Side-chain chemistry at a nanobody interface with TatC

The surface covered by this nanobody was largely helical, with an acidic patch at one end and basic and nonpolar side chains farther along. It belonged to a Pseudomonadota protein annotated as preprotein translocase subunit TatC, of which the sequence shown may be a single domain.

Target sequence: MTGHDHHQRSERIAEEDLVEMVGRFYARVRRDALLGPVFDHGVHDWNRHLHRLVAFWSSVINGTGRYRGDPMAIHAAQAITPQMFDRWLGLWRETTMAVLDPPSAALMQERAERMADAIRRHIS

Starting nanobody: EVQLVESGGGLVQPGRSLTLSCAASGFSSIEGRMGWYRQAPGKQRELVAAIRRSKTEYADSVKGRFTISRDNAKNSIYLQMNSLRPEDTALYYCAAQLYYLEETYWGQGTQVTVSS

Predicted complex (target, then binder):
């Protein structure tokens, strides 16, 4: 690795922190009156579902390449309103602040906002 | 399905040591807060020790004597119990509160009896 390694090998957010953040966030989404009905499928398979979500954010945040799916294709089949995006981002922000240190929370918030913008462009 | 299986309980003399183990299945040990609770006859179940990420929590009555640890490769938590006292006699339960669920899962318990 001549050229290095620094940007690909550094963990910006520890894996266990991602697991807790994503887990607690999804629990909040599930009980939310607006978002719950949209997102709550396959309850009995939460370990696999959590694993996929953590793999996605590990790739986004730490560059691990562990996620192979197409998040844009998944969202294209849903009727996602601006209210749903705002609510999702609000819960995300609240959960990052409750679980992560301030720099990590800010990073995850910034990445989520970029993803929401990309999804809106993909489905419009 | 979530399962927690405790082992390592027994009868020991005061001042001796014992290690409890809890093997988890149906979830990864990093997916929640895990810990040990105990219940003596006629008393309420009480927290003994818990572990969440790298953070640990202990009941005041066991600080300095008991140590909780986690081995993620074995999907297990442990309770090292040193300088045991008769008042530590209880049924010890492993528990897990998964981040993405709103309930606590319990093992069946393992008996620890500290007596001369």
């Amino acid at each position: 690795m001549t050229g290095h390694d620094h940007h690909q090998r550094s963990e910006r957010i520890a894996e266990e922190d991602l697991v807790e953040m994503v887990g607690r966030f999804y629990a909040r989404v599930r009980r939310d009156a607006l978002l719950g009905p949209v997102f709550d499928h396959g309850v009995h398979d939460w370990n696999r579902h959590l694993h996929r979500l953590v793999a996605f954010w590990s790739s986004v945040i730490n560059g691990t390449g562990r996620y192979r799916g197409d998040p844009m294709a998944i969202h294209a089949a849903q009727a996602i309103t601006p209210q749903m995006f705002d609510r999702w981002l609000g819960l995300w922000r609240e959960t990052t602040m409750a679980v992560l240190d301030p720099p990590s929370a800010a990073l995850m918030q910034e990445r989520a906002e970029r993803m929401a913008d990309a999804i809106r462009r993909h489905i419009s | 399905e979530v399962q927690l299986v405790e082992s390592g309980g027994g009868l020991v003399q005061p001042g001796r040591s014992l290690t409890l183990s809890c093997a988890a299945s149906g979830f990864s040990s990093i997916e929640g807060r895990m810990g040990w609770y105990r219940q003596a006859p006629g008393k309420q179940r009480e927290l003994v020790a818990a572990i969440r990420r790298s953070k640990t929590e202990y009941a005041d009555s066991v600080k300095g004597r008991f140590t909780i640890s986690r081995d993620n490769a074995k999907n297990s938590i442990y309770l090292q119990m040193n300088s045991l006292r008769p008042e530590d006699t209880a049924l010890y339960y492993c528990a897990a509160q998964l981040y993405y669920l709103e309930e606590t899962y319990w093992g069946q318990g393992t008996q620890v009896t500290v007596s001369s």

All structures, and every gain, loss or tie described here, were estimated by computation and not measured. Residues are numbered sequentially along each chain, without an antibody numbering scheme.

In the starting model, the binder's CDR1 touched target Glu16, Val19 and Asn47. CDR2 and framework Arg70 faced the acidic patch of target Glu16, Asp17 and Glu20, while CDR3 lay across the region around target Gly23. Each candidate carried one change to the current lead, initially this starting design, and was compared with it.

The first candidate, R53S, changed CDR2. Binder Arg53 had packed against target Glu16, Asp17 and Glu20 and formed salt bridges with the latter two. From the prediction, it would seem that R53S left affinity lower. No reliable pose emerged, probably because a short, neutral serine could not replace arginine's reach and charge. Arginine stayed.

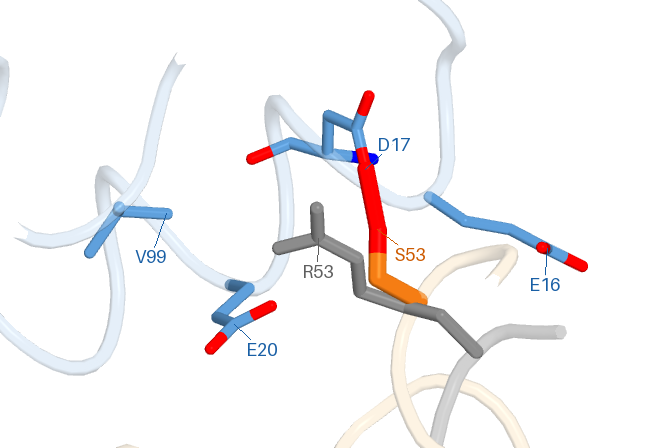
R53S is shown near target Glu16, Asp17, Glu20 and Val99, with the old side chain gray, the new one orange and the target residues blue. Each close-up shows one of several predicted models, with close polar atoms joined by dashes; a bond that most other predictions lack is treated as absent in the text.

S29V replaced a CDR1 serine that had no consistent contact with the target. This candidate was predicted to outperform the current lead. Valine made no consistent contact either, but binder Glu31 gained packing against target His51. The branched side chain may have helped indirectly by restricting the loop's shape. S29V was carried forward.

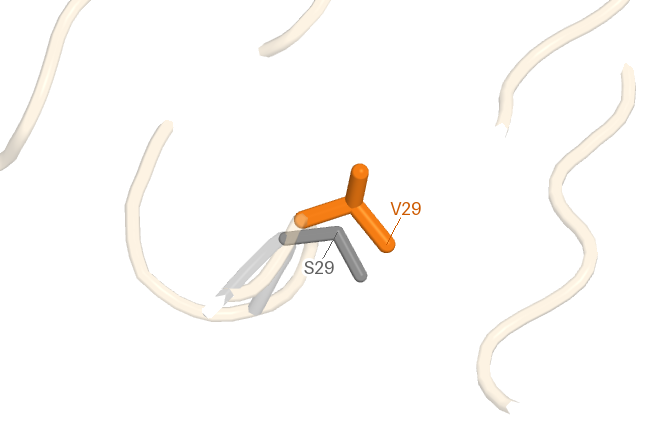
S29V is shown, with no target residue close enough to be drawn.

I30N altered the next CDR1 residue, an isoleucine that rested against target Glu16. The change greatly weakened predicted binding and was dropped. The complex could not be modelled with confidence. Asparagine is similar in size but polar, which suggested that isoleucine's nonpolar surface mattered for packing or for supporting the loop.

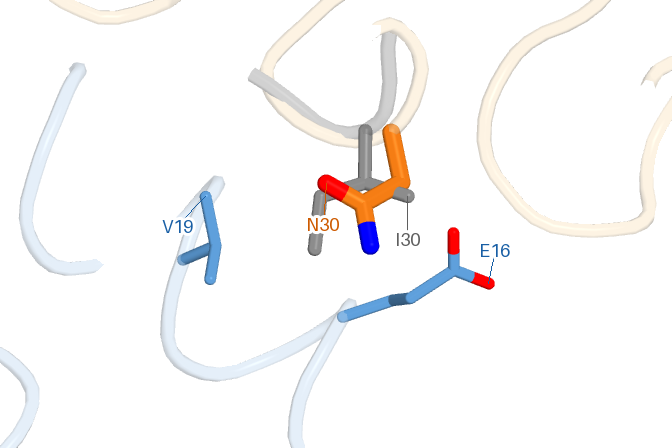
I30N is laid onto the earlier design's pose beside target Glu16 and Val19.

E31T removed a CDR1 glutamate that both hydrogen-bonded to and lay against target His51. The computed binding outlook was roughly neutral. Threonine touched target Val19 and the pose shifted: binder Tyr99 reached target Leu50 and His51, while binder Arg52 and Arg53 lost some packing on the acidic patch. Gains and losses apparently cancelled, and the current lead stood.

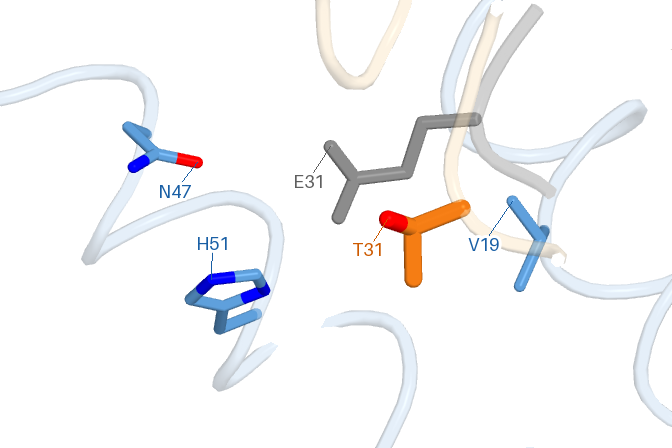
E31T is shown with target Val19, Asn47 and His51.

R52L replaced the CDR2 arginine that packed against target Glu20 and formed a salt bridge with it. It would seem that this left predicted affinity far lower. The model found no dependable placement for the binder. Leucine offers hydrocarbon surface but cannot pair with a carboxylate, so the lost salt bridge was a likely cause. Arg52 was kept.

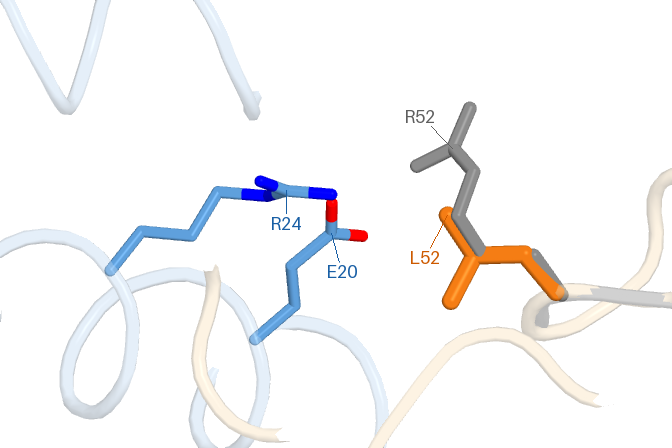
R52L is laid onto the earlier design's pose beside target Glu20 and Arg24.

E31F put an aromatic ring in place of the binder glutamate bonded to target His51. In the calculation, it underperformed the current lead and was set aside. Phenylalanine contacted target Val19, Leu50, His51 and Val54, and binder Ser54 gained hydrogen bonding to target Glu16. However, Glu16 lost its packing with binder Ile30 and its salt bridge with binder Arg70. Accommodating the ring may have cost more than it returned.

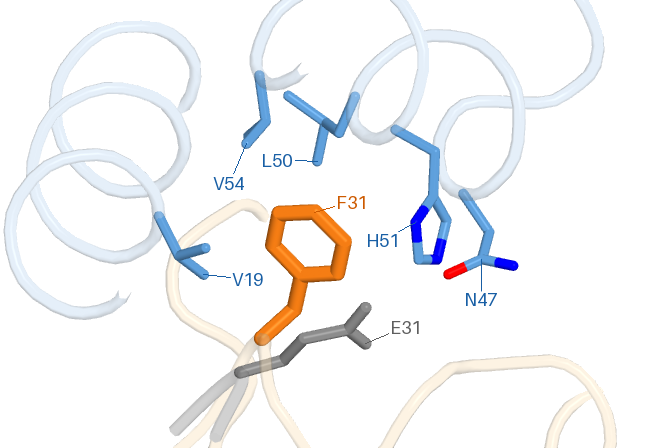
E31F is shown with target Val19, Asn47, Leu50, His51 and Val54.

Y99H changed a CDR3 tyrosine that lay across target Val19, Glu20, Gly23 and Arg24. It sharply weakened modelled binding, and no convincing pose remained. Glycine leaves an opening on a helix surface that a broad ring can cover, and the smaller, more polar histidine perhaps covered it poorly. Tyrosine was retained.

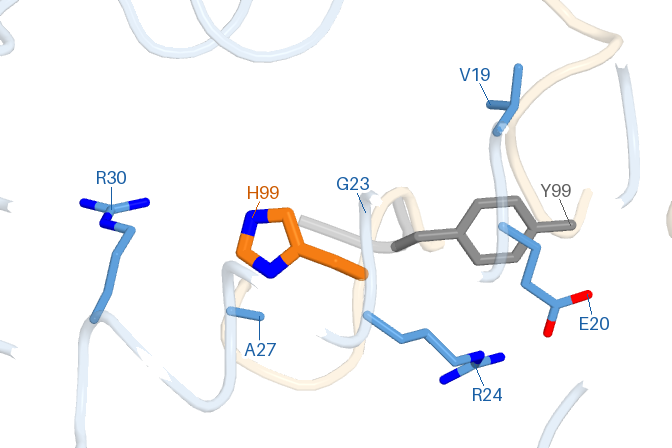
Y99H is laid onto the earlier design's pose near target Val19, Glu20, Gly23 and Arg24.

E31L exchanged binder Glu31, the partner of target His51, for a branched nonpolar residue. The predicted binding outlook was strongly negative, and the change was discarded. No trustworthy pose was available to explain why. Loss of charge alone seemed insufficient, since threonine had been tolerated, so leucine's shape may have been the difficulty.

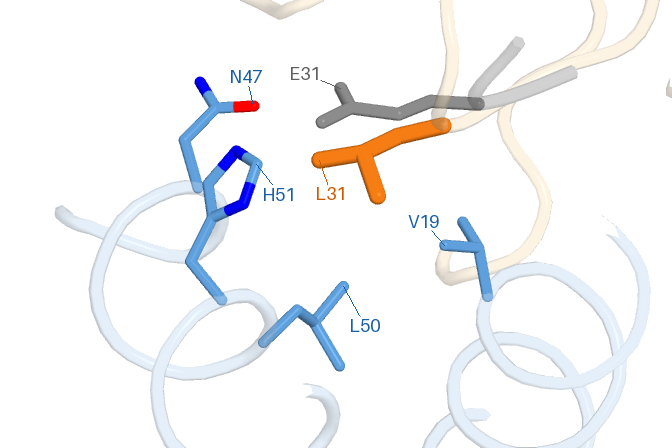
E31L is shown with target Val19, Asn47, Leu50 and His51.

E31M offered a flexible, unbranched replacement for the same glutamate beside target His51. It would seem that computed affinity stayed about where it was. Methionine still leaned on His51, in a shifted pose. Binder Ile30 reached target Glu15 and binder Tyr99 reached target Leu50, but binder Arg53 lost its salt bridge to target Glu20. The trade appeared even, and glutamate remained.

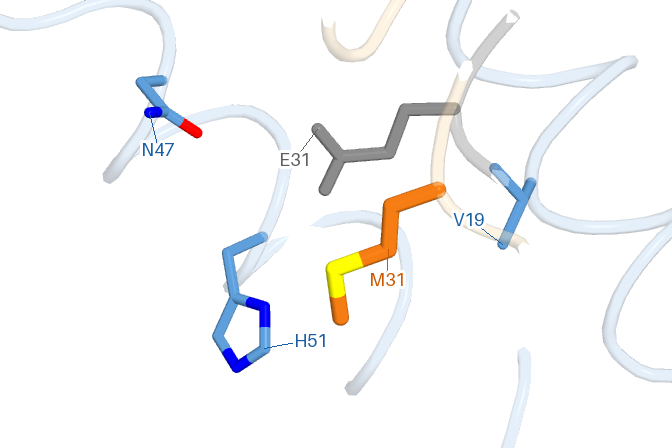
E31M is shown with target Val19, Asn47 and His51.

R53H returned to binder Arg53, which in the current lead bridged to target Asp17 and Glu20, touched Glu16 and hydrogen-bonded to the backbone of target Val99. The candidate was predicted to fall far behind the current lead and was not kept. Its placement was uncertain. Histidine is shorter and mostly uncharged near neutral pH, so, like serine, it probably could not sustain the salt bridges.

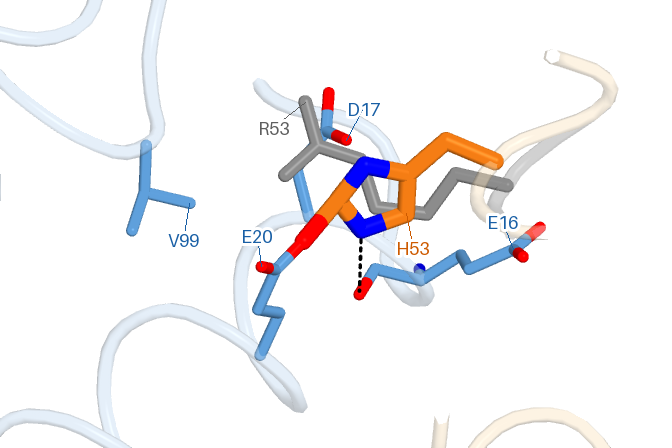
R53H is shown with target Glu16, Asp17, Glu20 and Val99.

Y99Q substituted a flexible amide for the binder ring covering target Val19, Glu20, Gly23 and Arg24. This weakened predicted binding severely, leaving no well-defined complex. Glutamine can form hydrogen bonds, as tyrosine can, but lacks the broad flat face that this site seemed to favor. The current lead was unchanged.

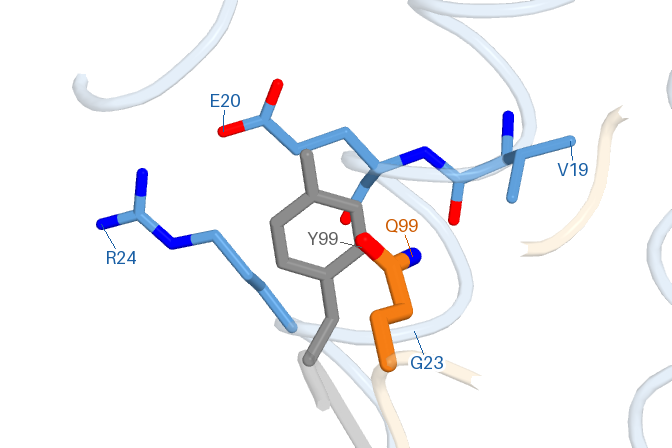
Y99Q is shown with target Val19, Glu20, Gly23 and Arg24.

Q97E added a negative charge in CDR3, where glutamine had made no lasting target contact. The computed binding outlook was positive. Glutamate also lacked a lasting contact, but binder Tyr100 gained a backbone hydrogen bond to target Arg30, while binder Glu31 lost its packing against target His51. Longer-range attraction to target Arg24, Arg30 and Arg31 was a possible reason, although the contacts did not establish it. Q97E joined S29V in the current lead.

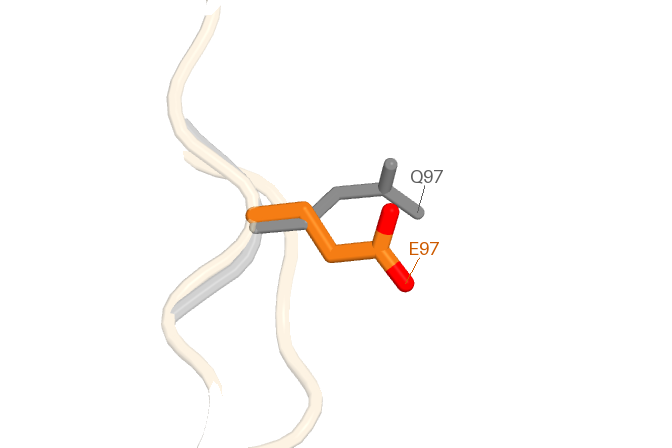
Q97E is shown, with no target residue near enough to be drawn.

Y100W enlarged a CDR3 ring that touched target Gly23, Asn47 and Leu50, at the residue with the backbone bond to target Arg30. It would seem that modelled affinity was left much as before. Tryptophan preserved those interactions and added target Trp46. Either ring apparently served, and tyrosine was kept.

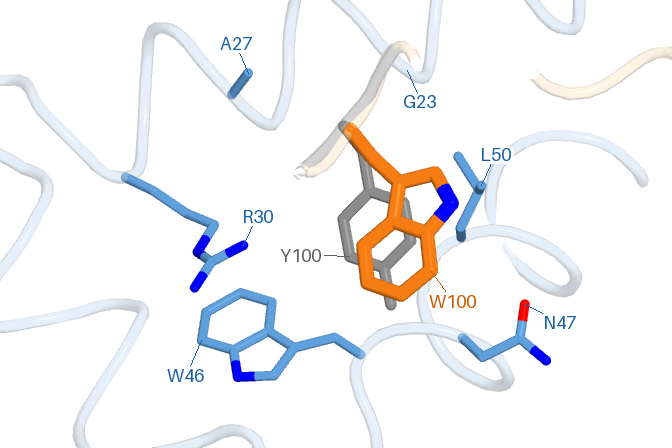
Y100W is shown with target Gly23, Arg30, Trp46, Asn47 and Leu50.

Y99L placed an aliphatic side chain where binder Tyr99 now rested on target Glu20, Gly23 and Arg24. It underperformed the current lead by a wide predicted margin and was dropped. No credible pose was obtained. Together with histidine and glutamine, leucine suggested that neither polarity nor hydrophobicity alone could stand in for tyrosine's size and shape.

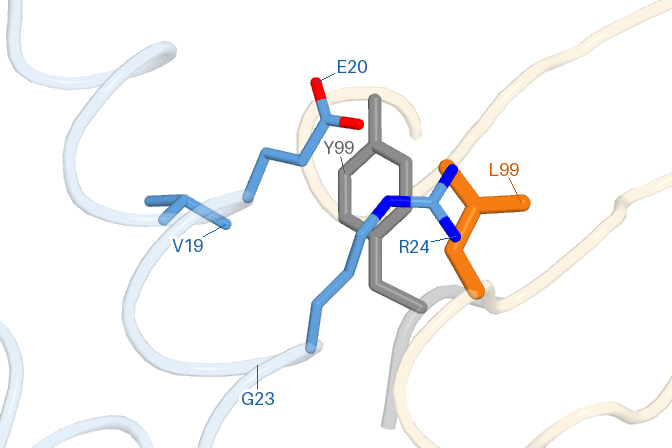
Y99L is laid onto the earlier design's pose beside target Val19, Glu20, Gly23 and Arg24.

E31D shortened binder Glu31, which at this stage touched target Val19 and hydrogen-bonded to target His51. The change strengthened predicted binding. Aspartate kept the hydrogen bond and packed against His51 as well. Elsewhere, binder Phe27 and Leu98 met target Trp46, and binder Tyr100 met target Tyr26. The shorter acid may have let both loops settle closer to the target. E31D was carried forward with S29V and Q97E.

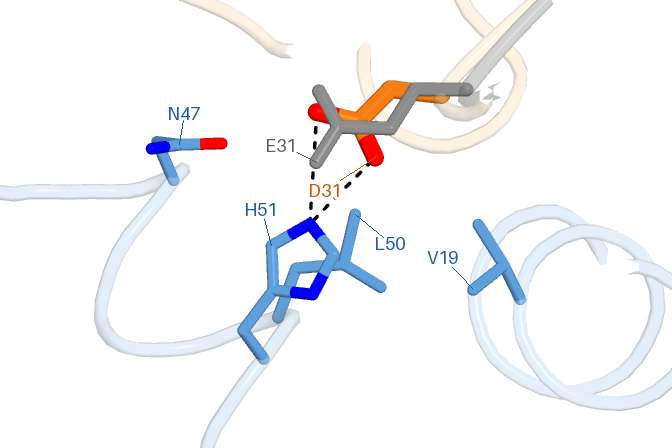
E31D is shown with target Val19, Asn47, Leu50 and His51.

D31Y replaced that aspartate, bonded to and nestled against target His51, with a large ring bearing a hydroxyl. The modelled binding outlook was strongly negative, so aspartate stayed. Tyrosine still hydrogen-bonded to His51 and also contacted target Val19 and Leu50, while binder Glu97 and Glu102 gained salt bridges to target Arg24. Yet binder Phe27 and Leu98 came away from target Trp46, and binder Ile30 from target Glu16. As with phenylalanine, a bulky ring seemed to gain local contacts at the expense of packing elsewhere.

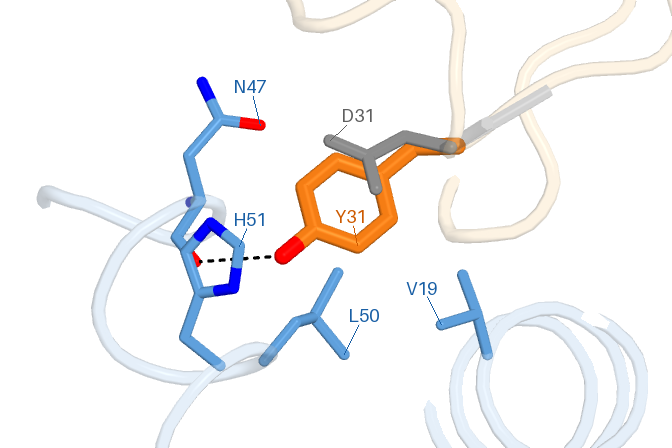
D31Y is shown with target Val19, Asn47, Leu50 and His51.

R53P introduced proline where binder Arg53 engaged the acidic patch and the backbone of target Val99. It would seem that expected affinity ended lower, and the change was not adopted. Proline still sat against target Glu16, Asp17 and Glu20, but the salt bridges and hydrogen bond were gone. Packing alone apparently could not replace them.

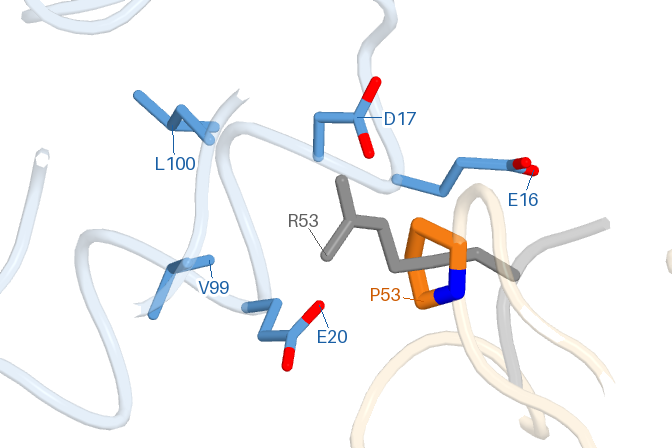
R53P is shown with target Glu16, Asp17, Glu20, Val99 and Leu100.

Y100W was tried again with Asp31 in the binder. Tyr100 now contacted target Gly23, Tyr26, Arg30, Trp46, His49 and Leu50. In the prediction, the candidate roughly matched the current lead and did not replace it. Tryptophan held these contacts and the backbone bond to Arg30, and reached target Leu53. Binder Asp31 gained target Leu50, while binder Glu102 lost packing against target Arg31. The larger ring again seemed to bring no net benefit.

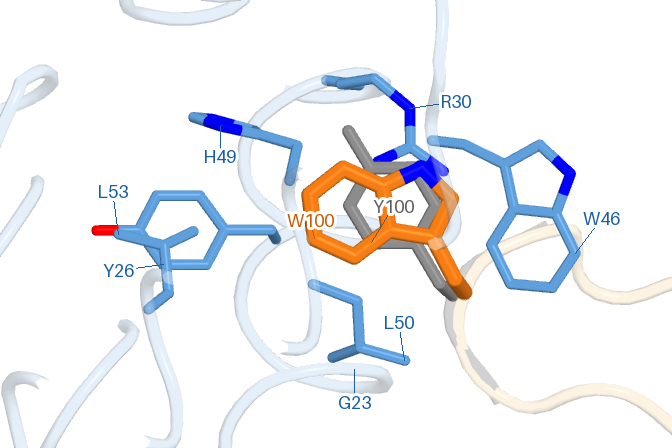
Y100W is shown with target Gly23, Tyr26, Arg30, Trp46, His49, Leu50 and Leu53.

The best design overall combined S29V, E31D and Q97E. It was predicted to bind far better than the starting nanobody, and its interface was modelled with confidence.

Final nanobody: EVQLVESGGGLVQPGRSLTLSCAASGFSVIDGRMGWYRQAPGKQRELVAAIRRSKTEYADSVKGRFTISRDNAKNSIYLQMNSLRPEDTALYYCAAELYYLEETYWGQGTQVTVSS

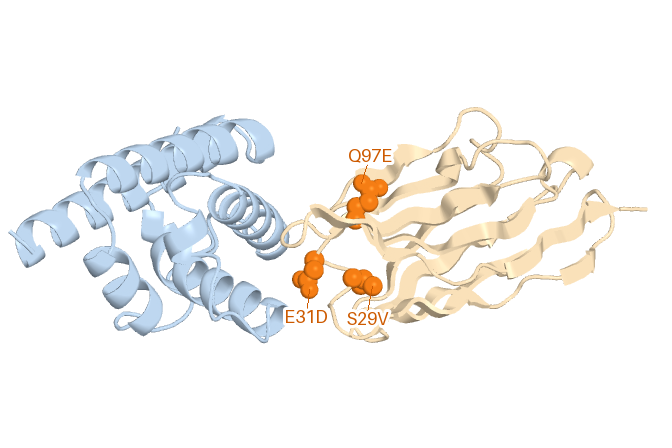
The whole final complex is shown with the target pale blue, the binder pale orange and the side chains that differ from the start as orange spheres.

Taken together, the predictions favored positive charge opposite target Glu16, Asp17 and Glu20. Binder Arg52 and Arg53 supplied it, supported by Arg70, which was never varied. They also favored nonpolar isoleucine at binder position 30 and tyrosine at 99, lying over the helix at target Gly23. Binder position 100 accepted either tyrosine or tryptophan. Binder Phe27, Leu98 and Leu101 against target Trp46, and binder Glu102 paired with target Arg31, completed the modelled interface, although none was tested by substitution.

At binder position 31, the predictions preferred a short acid facing target His51. They tolerated threonine and methionine about as well as glutamate, and disfavored leucine, phenylalanine and tyrosine. Valine at binder position 29 and glutamate at 97 were favored even without steady contacts of their own. The changes to avoid, by these estimates, were removing either CDR2 arginine, putting a polar residue such as asparagine at 30, trading Tyr99 for a smaller side chain, and adding a bulky ring at 31 merely because it touched more of the target.